The target is the protein component of ribonuclease P from Cellvibrionales, part of the enzyme that trims the 5′ ends of precursor tRNAs. The binder is a nanobody, numbered sequentially along its chain and not by an antibody scheme. All structures and binding outcomes here come from prediction, and none has been measured.

Target sequence: MSNYNFGRKNRLLNSHSFQRVFDNTKFKVSNSCFLLLANQNQLNHPRLGMIVAKKSIRFSVNRNRLKRVIRSSFRVNQQNLSSLDIIFLVRKGMNKLSFREQTELVTKGLDQLHKKLQNIS

Starting nanobody: QVQLAESGGGLVQPGGSLRLSCSASGGSFEYLDLGWYRQAPGKQRELVASIDFLYGNETNYADSVKGRFTISRDNVEKRVYLEMNNLKPEDTAVYYCNAENPLRSYWGQGTQVTVSS

The predicted pose of the binder on its target:
């Protein structure tokens, strides 16, 4: 049975943790709508940090809705993301998509990250 | 930590041109917002030009330099440039390279540009 929890342990909680991923990125997925950055951690579970700036998504209701989509997709895909600290940064191109399209793109992004984790370098 | 080093400053006559360069090391350069700021003696540091990460190559310029200055970035060489044309005495200042991610701002040490006869 999959563990779909998204609690405090599954969140990047401070600027130091975010900065470490930015400075030491090992896996990345990028396009006009988002930037995913990731590095392996020493935990037995993944962690997620989200950056959804007003510059990218003007209205707070839309930012909060998008955060829920990202958290939901992360929660469902945790088995494929274990041992990663992940930053999901939303870019302005996301505004051009419907919420359905946003959900599909977020899921695709996490799948692409999973594939990169499985590759032998 | 991102480290920045400017070059290309100097003394130039009014109407002349200079090209400033800033090299970056450390961090993931392609994901940084980049800019040039300047500070003249007795004045506050002001934005000259910026090139946005979140909006691709979207640029912004101070009104006083529009049409004369051009910012650009080279993600392969990890450099940001400022092409300065038709320089005026009021452009005299120390020019600073700036790089930012959502959490931190990084600054170079500055390069002097002097426009004088």
């Amino acid at each position: 049975m999959s563990n779909y929890n998204f609690g405090r342990k599954n969140r990047l909680l401070n600027s130091h943790s975010f900065q470490r991923v930015f400075d030491n990125t090992k896996f990345k997925v990028s396009n006009s709508c988002f930037l995913l950055l990731a590095n392996q951690n020493q935990l037995n579970h993944p962690r997620l940090g989200m950056i959804v700036a007003k510059k990218s998504i003007r209205f707070s209701v839309n930012r909060n809705r998008l955060k829920r989509v990202i958290r939901s997709s992360f929660r469902v895909n945790q088995q494929n993301l274990s041992s990663l600290d992940i930053i999901f940064l939303v870019r302005k191109g996301m505004n051009k998509l419907s919420f359905r399209e946003q959900t599909e793109l977020v899921t695709k992004g996490l799948d692409q990250l999973h594939k990169k984790l499985q590759n032998i370098s | 930590q991102v480290q920045l080093a400017e070059s290309g400053g100097g003394l130039v006559q009014p109407g002349g041109s200079l090209r400033l360069s800033c090299s970056a090391s450390g961090g993931s350069f392609e994901y940084l917002d980049l800019g040039w700021y300047r500070q003249a003696p007795g004045k506050q540091r002001e934005l000259v030009a910026s090139i946005d990460f979140l909006y691709g190559n979207e640029t912004n310029y101070a009104d006083s330099v529009k049409g004369r200055f051009t910012i650009s970035r080279d993600n392969v060489e990890k450099r940001v440039y400022l092409e300065m044309n038709n320089l005026k005495p009021e452009d005299t200042a120390v020019y600073y390279c700036n790089a930012e991610n959502p959490l931190r701002s990084y600054w170079g040490q500055g390069t002097q540009v002097t426009v004088s006869s």

The site spans a helical stretch of the target (S15 to D23), neighboring strands (K28, L35, L37, I51, L89) and a basic edge (K55, R91, K92). At the start, the nanobody's CDR1 lies near K28, L35 and L37, CDR2 reaches L89 and the basic edge, and CDR3 meets the helix.

## Candidate 1: position 31

With Y31->T in CDR1, computed binding goes up. The tyrosine rested against target L35 and L37, whereas threonine only grazes K28 and L37. Meanwhile, binder S28 gains hydrogen bonds to the backbone of target F22 and T25, suggesting that the smaller residue lets the loop settle differently. This candidate becomes the current lead.

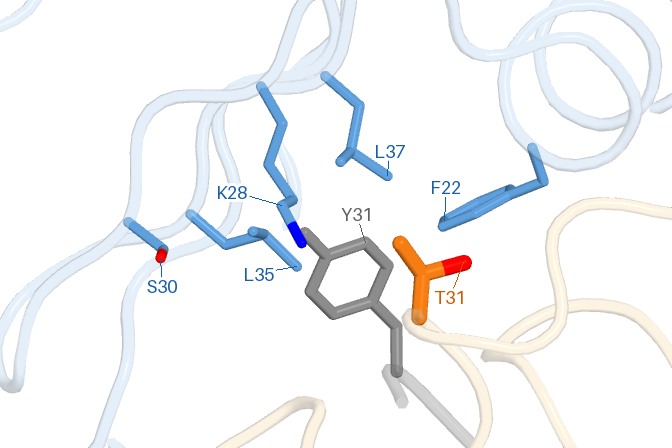
Y31->T near target F22, K28, L35 and L37, with the old side chain gray, the new one orange and target residues blue. Only one of the repeated predictions is pictured each time, with dashes for its possible hydrogen bonds; the description keeps to bonds found in a majority of the models.

## Candidate 2: positions 28, 53 and 55

Combining S28->R in CDR1 with F53->L and Y55->L in CDR2 is computed to be highly unfavorable, and no reliable complex emerges. In the current lead, S28 makes its new hydrogen bonds, F53 touches target L35, and Y55 lies along A53, K55 and L89. Arginine may be too long to replace serine, and both leucines give up aromatic surface, but these effects cannot be separated.

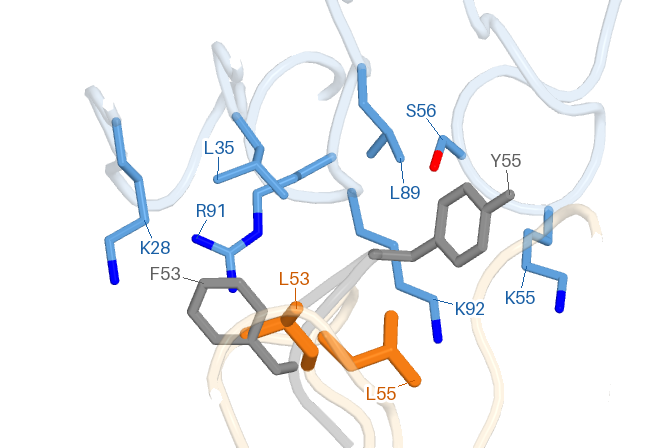
Y55->L and F53->L, overlaid on the earlier pose, near target L35, K55, L89 and R91.

## Candidate 3: positions 28, 54 and 55

The candidate carrying S28->R, L54->I and Y55->E is expected to be a much weaker binder. Its placement is uncertain, so no new contacts can be read. L54 and Y55 had formed backbone hydrogen bonds with target R91 and K92, respectively. Isoleucine branches close to the main chain and could disturb that arrangement, although either other substitution might be responsible.

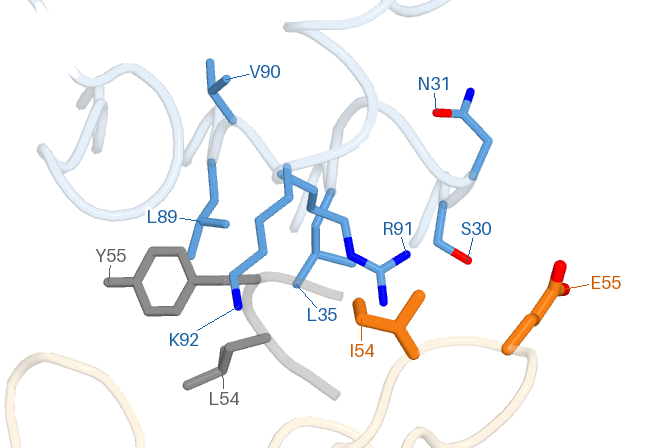
Y55->E and L54->I, overlaid on the earlier pose, near target L35, L89, R91 and K92.

## Candidate 4: positions 53, 54 and 103

Computed binding goes down sharply with F53->Q, L54->F and, in CDR3, L103->K. The nanobody no longer docks convincingly. L103 had nestled among target S15, F18, Q19 and F22, and lysine would bring a charge to this partly aromatic patch. Glutamine likewise makes the contact with target L35 more polar, so there is more than one plausible cause.

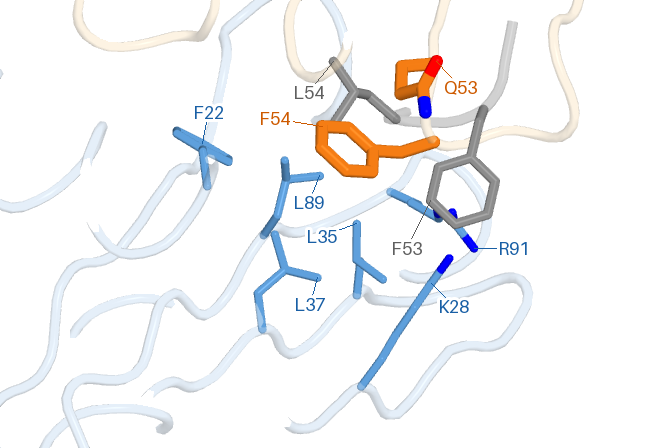
L54->F and F53->Q near target F22, L35, L89 and R91.

## Candidate 5: positions 55, 102 and 103

Y55->K, P102->A and L103->K together are computed to be strongly unfavorable, leaving the binding mode unresolved. P102 had fitted against target F22 and I51, and alanine offers less surface and less rigidity. One new lysine would approach target K55 and K92, while the other again replaces the hydrophobic contact on the helix.

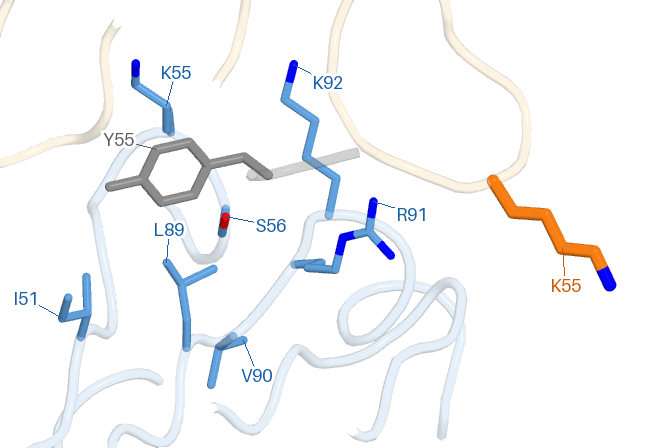
Y55->K, overlaid on the earlier pose, near target K55, L89, R91 and K92.

## Candidate 6: position 55

On its own, Y55->E makes computed binding go down steeply, with no trustworthy pose. Glutamate might seem suited to the basic edge, but it removes the ring that covered target A53, K55 and L89. In this background, the charge apparently cannot make up for that packing.

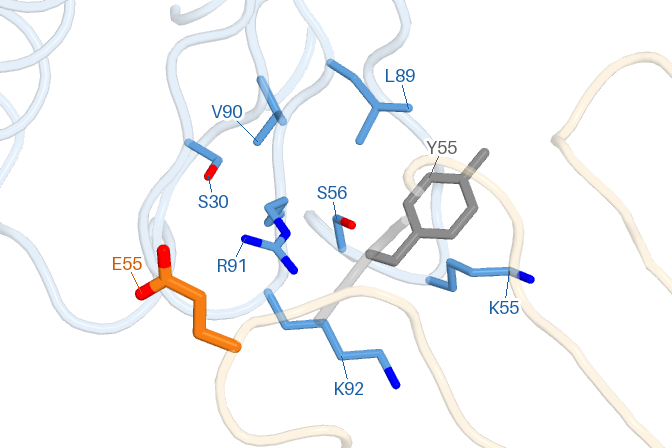
Y55->E, overlaid on the earlier pose, near target K55, L89, R91 and K92.

## Candidate 7: position 54

The single substitution L54->D is expected to give a far weaker binder, and the complex is poorly defined. In the current lead, L54's contact is a backbone hydrogen bond to target R91, which aspartate could in principle keep. A possible explanation is the cost of placing a carboxylate near hydrophobic L35 and L89.

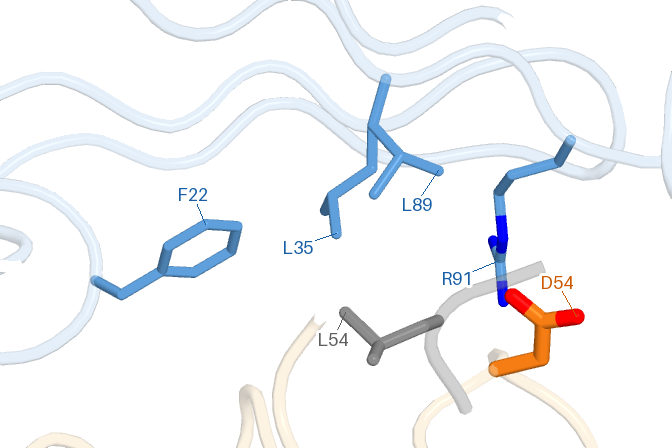
L54->D, overlaid on the earlier pose, near target L35, L89 and R91.

## Candidate 8: positions 30, 55 and 106

With E30->T, Y55->R and Y106->W, computed binding goes down. Threonine gives up E30's salt bridge to target K28, arginine sits close to the similarly charged K55, and tryptophan loses Y106's hydrogen bond to Q19. Binder Q1 and S28 also lose their hydrogen bonds. New contacts from T31 to target F22 and T25, and from L54 to L89, seem insufficient to compensate.

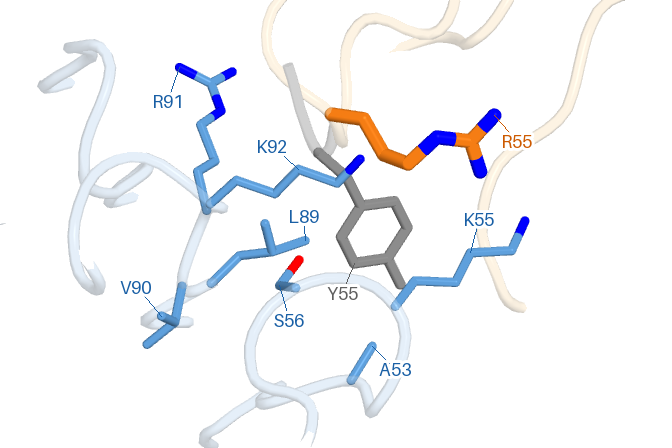
Y55->R near target A53, K55, R91 and K92.

## Candidate 9: positions 31, 55 and 103

The combination of T31->F, Y55->E and L103->V is expected to be a stronger binder. Phenylalanine turns threonine's light contact into packing against target F22, K28 and L37. E55 leaves the tyrosine's partners A53, K55 and L89 to lie along R91 and K92, hydrogen bonding to the K92 backbone. V103 keeps S15, F18 and F22.

Elsewhere, binder D33 forms a salt bridge with target K55 and L54 settles against L35 and L89, while the Q1 and S28 hydrogen bonds disappear. Since Y55->E alone was unfavorable, its tolerance here appears to depend on one or both accompanying changes. All three are carried forward in the current lead.

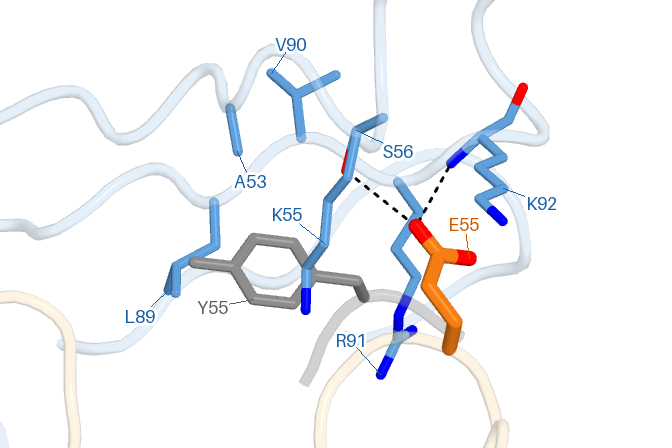
Y55->E near target K55, L89, R91 and K92.

## Candidate 10: positions 101, 103 and 106

Three CDR3 substitutions, N101->T, V103->L and Y106->W, are computed to be very unfavorable, and no dependable pose remains. N101 had hydrogen bonded to target Q19 and touched F22, while Y106 only brushed Q19. Leucine served at 103 in earlier leads, so the shorter, branched threonine or the bulky tryptophan is the more natural suspect, though neither is isolated.

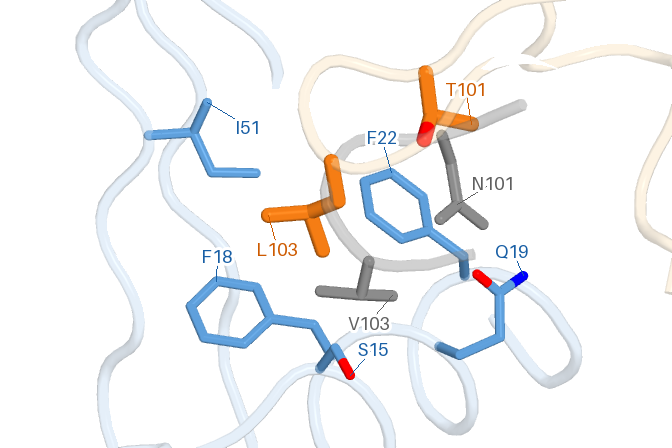
V103->L and N101->T near target S15, F18, Q19 and F22.

## Candidate 11: positions 52, 53 and 104

Computed binding goes down markedly after D52->Y, F53->N and R104->N, and the nanobody's position becomes uncertain. F53 had leaned on target L89 and R104 on Q19, contacts that a small, polar asparagine may not reproduce. D52 had no persistent partner, but tyrosine there could crowd CDR2.

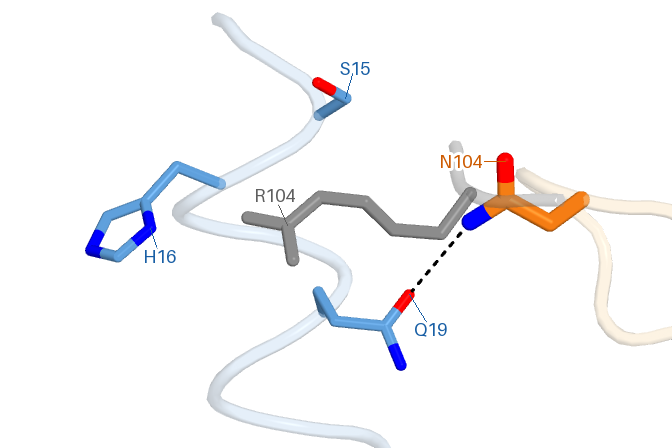
R104->N near target S15, H16 and Q19.

## Candidate 12: positions 28, 33 and 34

Introducing S28->I, D33->S and L34->V into CDR1 is computed to be favorable. S28 had only skimmed target F22 and D23, whereas isoleucine lies across D23, N24 and T25. Serine gives up D33's salt bridge with target K55, but binder D52 takes it over. Position 34 has no lasting target contact before or after. The added packing is a plausible source of the gain, though it is not tested alone. This candidate becomes the current lead.

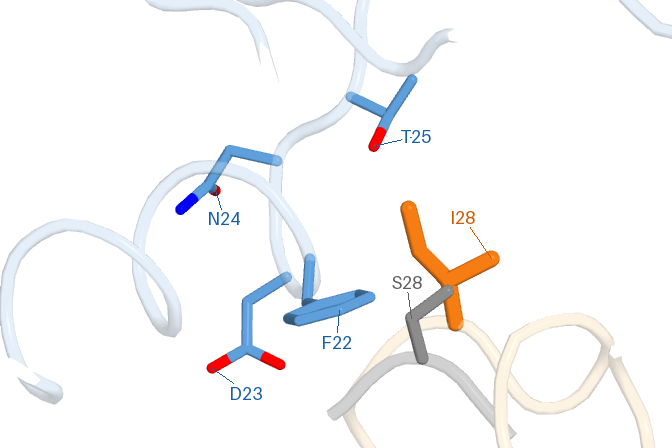
S28->I near target F22, D23, N24 and T25.

## Candidate 13: position 58

Reversing one CDR2 charge with E58->K is expected to produce a much weaker binder. E58 formed a salt bridge with target K92, and lysine finds no stable partner. The pose shifts: binder F31 loses target T25 and K28, and I28 trades D23 for K28, while E30 and L32 pick up L35 and L89. The result suggests that this charge pair helps hold the whole nanobody in register.

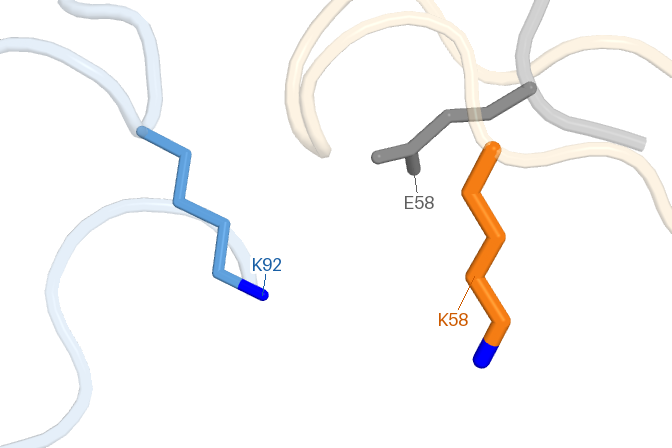
E58->K near target K92.

## Candidate 14: positions 28, 54 and 102

With I28->F, L54->R and P102->R, computed binding goes down heavily and no credible complex forms. L54 had covered target L35, L89 and R91, and P102 had met F22 and I51. Both arginines would put charge on largely hydrophobic surfaces of a basic protein. Phenylalanine may also fit poorly where I28 rested.

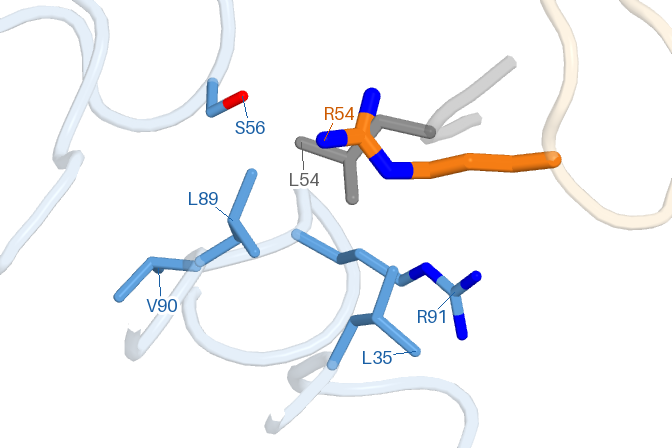
L54->R, overlaid on the earlier pose, near target L35, L89 and R91.

## Candidate 15: positions 31, 53 and 104

F31->L, F53->E and R104->S are jointly computed to be highly unfavorable, with the docking left in doubt. Leucine removes the ring that met target T25, K28 and L37, and serine shortens the side chain that reached Q19. F53 made only glancing contacts, but glutamate would place a charge near hydrophobic F22, L35 and L89.

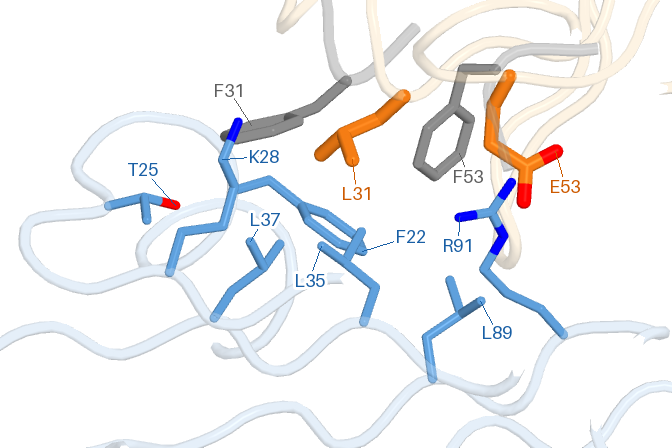
F31->L and F53->E near target F22, K28, L35, L37 and L89.

## Candidate 16: positions 27, 101 and 104

A far weaker binder is expected from G27->I, N101->Y and R104->V, and its pose cannot be assigned. G27 sat lightly against target D23, N101 against F22, and R104 against Q19. Isoleucine and tyrosine add bulk where space may be limited, and replacing glycine also restricts the CDR1 backbone. Valine may fall short of Q19.

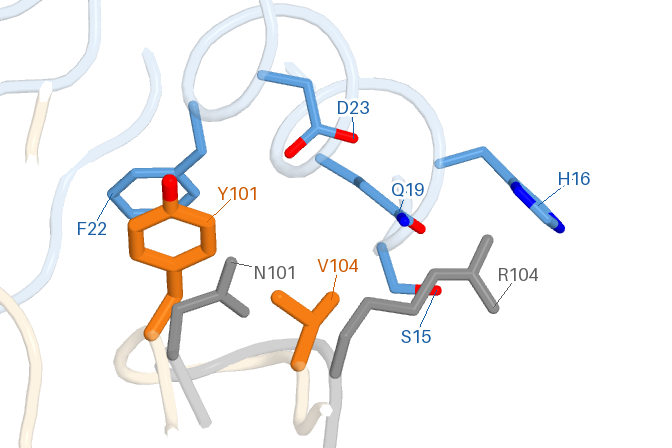
N101->Y and R104->V near target Q19, F22 and D23.

## Candidate 17: position 52

D52->Y alone makes computed binding go down drastically, without a well-defined complex. In the current lead, D52 supplies the salt bridge to target K55, which tyrosine cannot form. Bulk may matter too, since the same substitution was part of candidate 11, when D52 had no such partner.

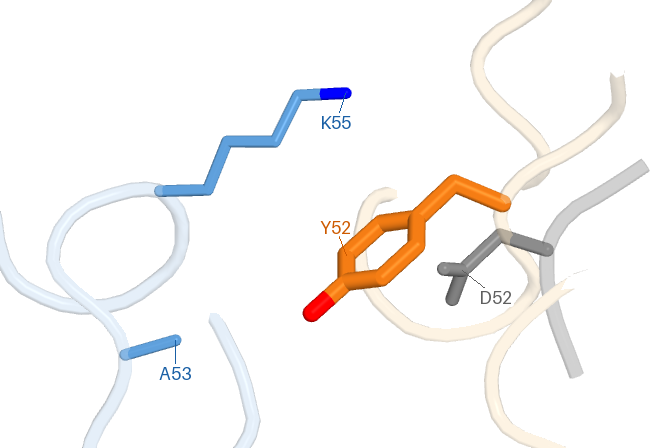
D52->Y near target A53 and K55.

## Candidate 18: positions 53, 54 and 106

The set F53->W, L54->S and Y106->F is computed to be strongly unfavorable and yields no reliable placement. Serine removes most of the side chain that covered target L35, L89 and R91. F53 and Y106 made only light contacts, although a larger ring at 53 or the missing hydroxyl at 106 could also contribute.

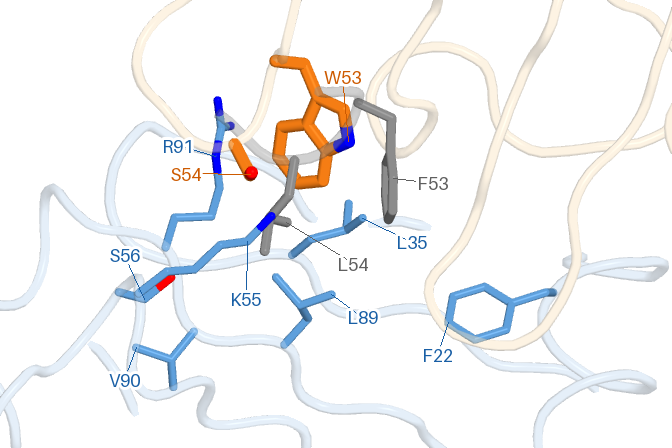
L54->S and F53->W near target F22, L35, L89 and R91.

## Overall result

The best design is candidate 12, which has a confidently predicted interface and is expected to be a much stronger binder than the start. It differs from the start by S28->I, Y31->F, D33->S, L34->V, Y55->E and L103->V.

Final nanobody: QVQLAESGGGLVQPGGSLRLSCSASGGIFEFLSVGWYRQAPGKQRELVASIDFLEGNETNYADSVKGRFTISRDNVEKRVYLEMNNLKPEDTAVYYCNAENPVRSYWGQGTQVTVSS

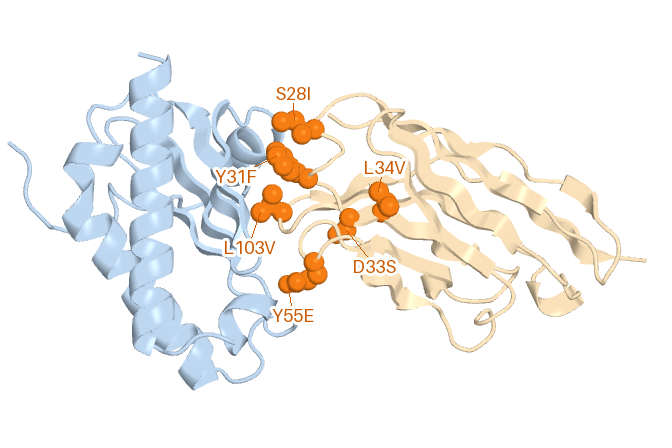
The final complex, with the target pale blue, the binder pale orange and side chains that differ from the start as orange spheres.

## What the target favors

The predictions favor a hydrophobic center flanked by acidic residues. In the binder, L54 covers target L35 and L89 and hydrogen bonds to R91 through the backbone. P102 and an aliphatic residue at 103 meet F18, F22 and I51, with N101 against F22 and R104 against Q19. In CDR1, I28 and F31 extend the packing over D23 to T25, K28 and L37.

Around this center, binder E30, D52 and E58 pair with target K28, K55 and K92, with single substitutions supporting the importance of the last two pairs. E55 lies along R91 and K92 and hydrogen bonds to S56 and the K92 backbone, but it is tolerated only alongside other changes.

The predictions argue against aspartate at 54, tyrosine at 52 and lysine at 58. On evidence from combined substitutions only, they also discourage positive charge at 28, 54, 55, 102 and 103, and replacing F53, N101 or R104.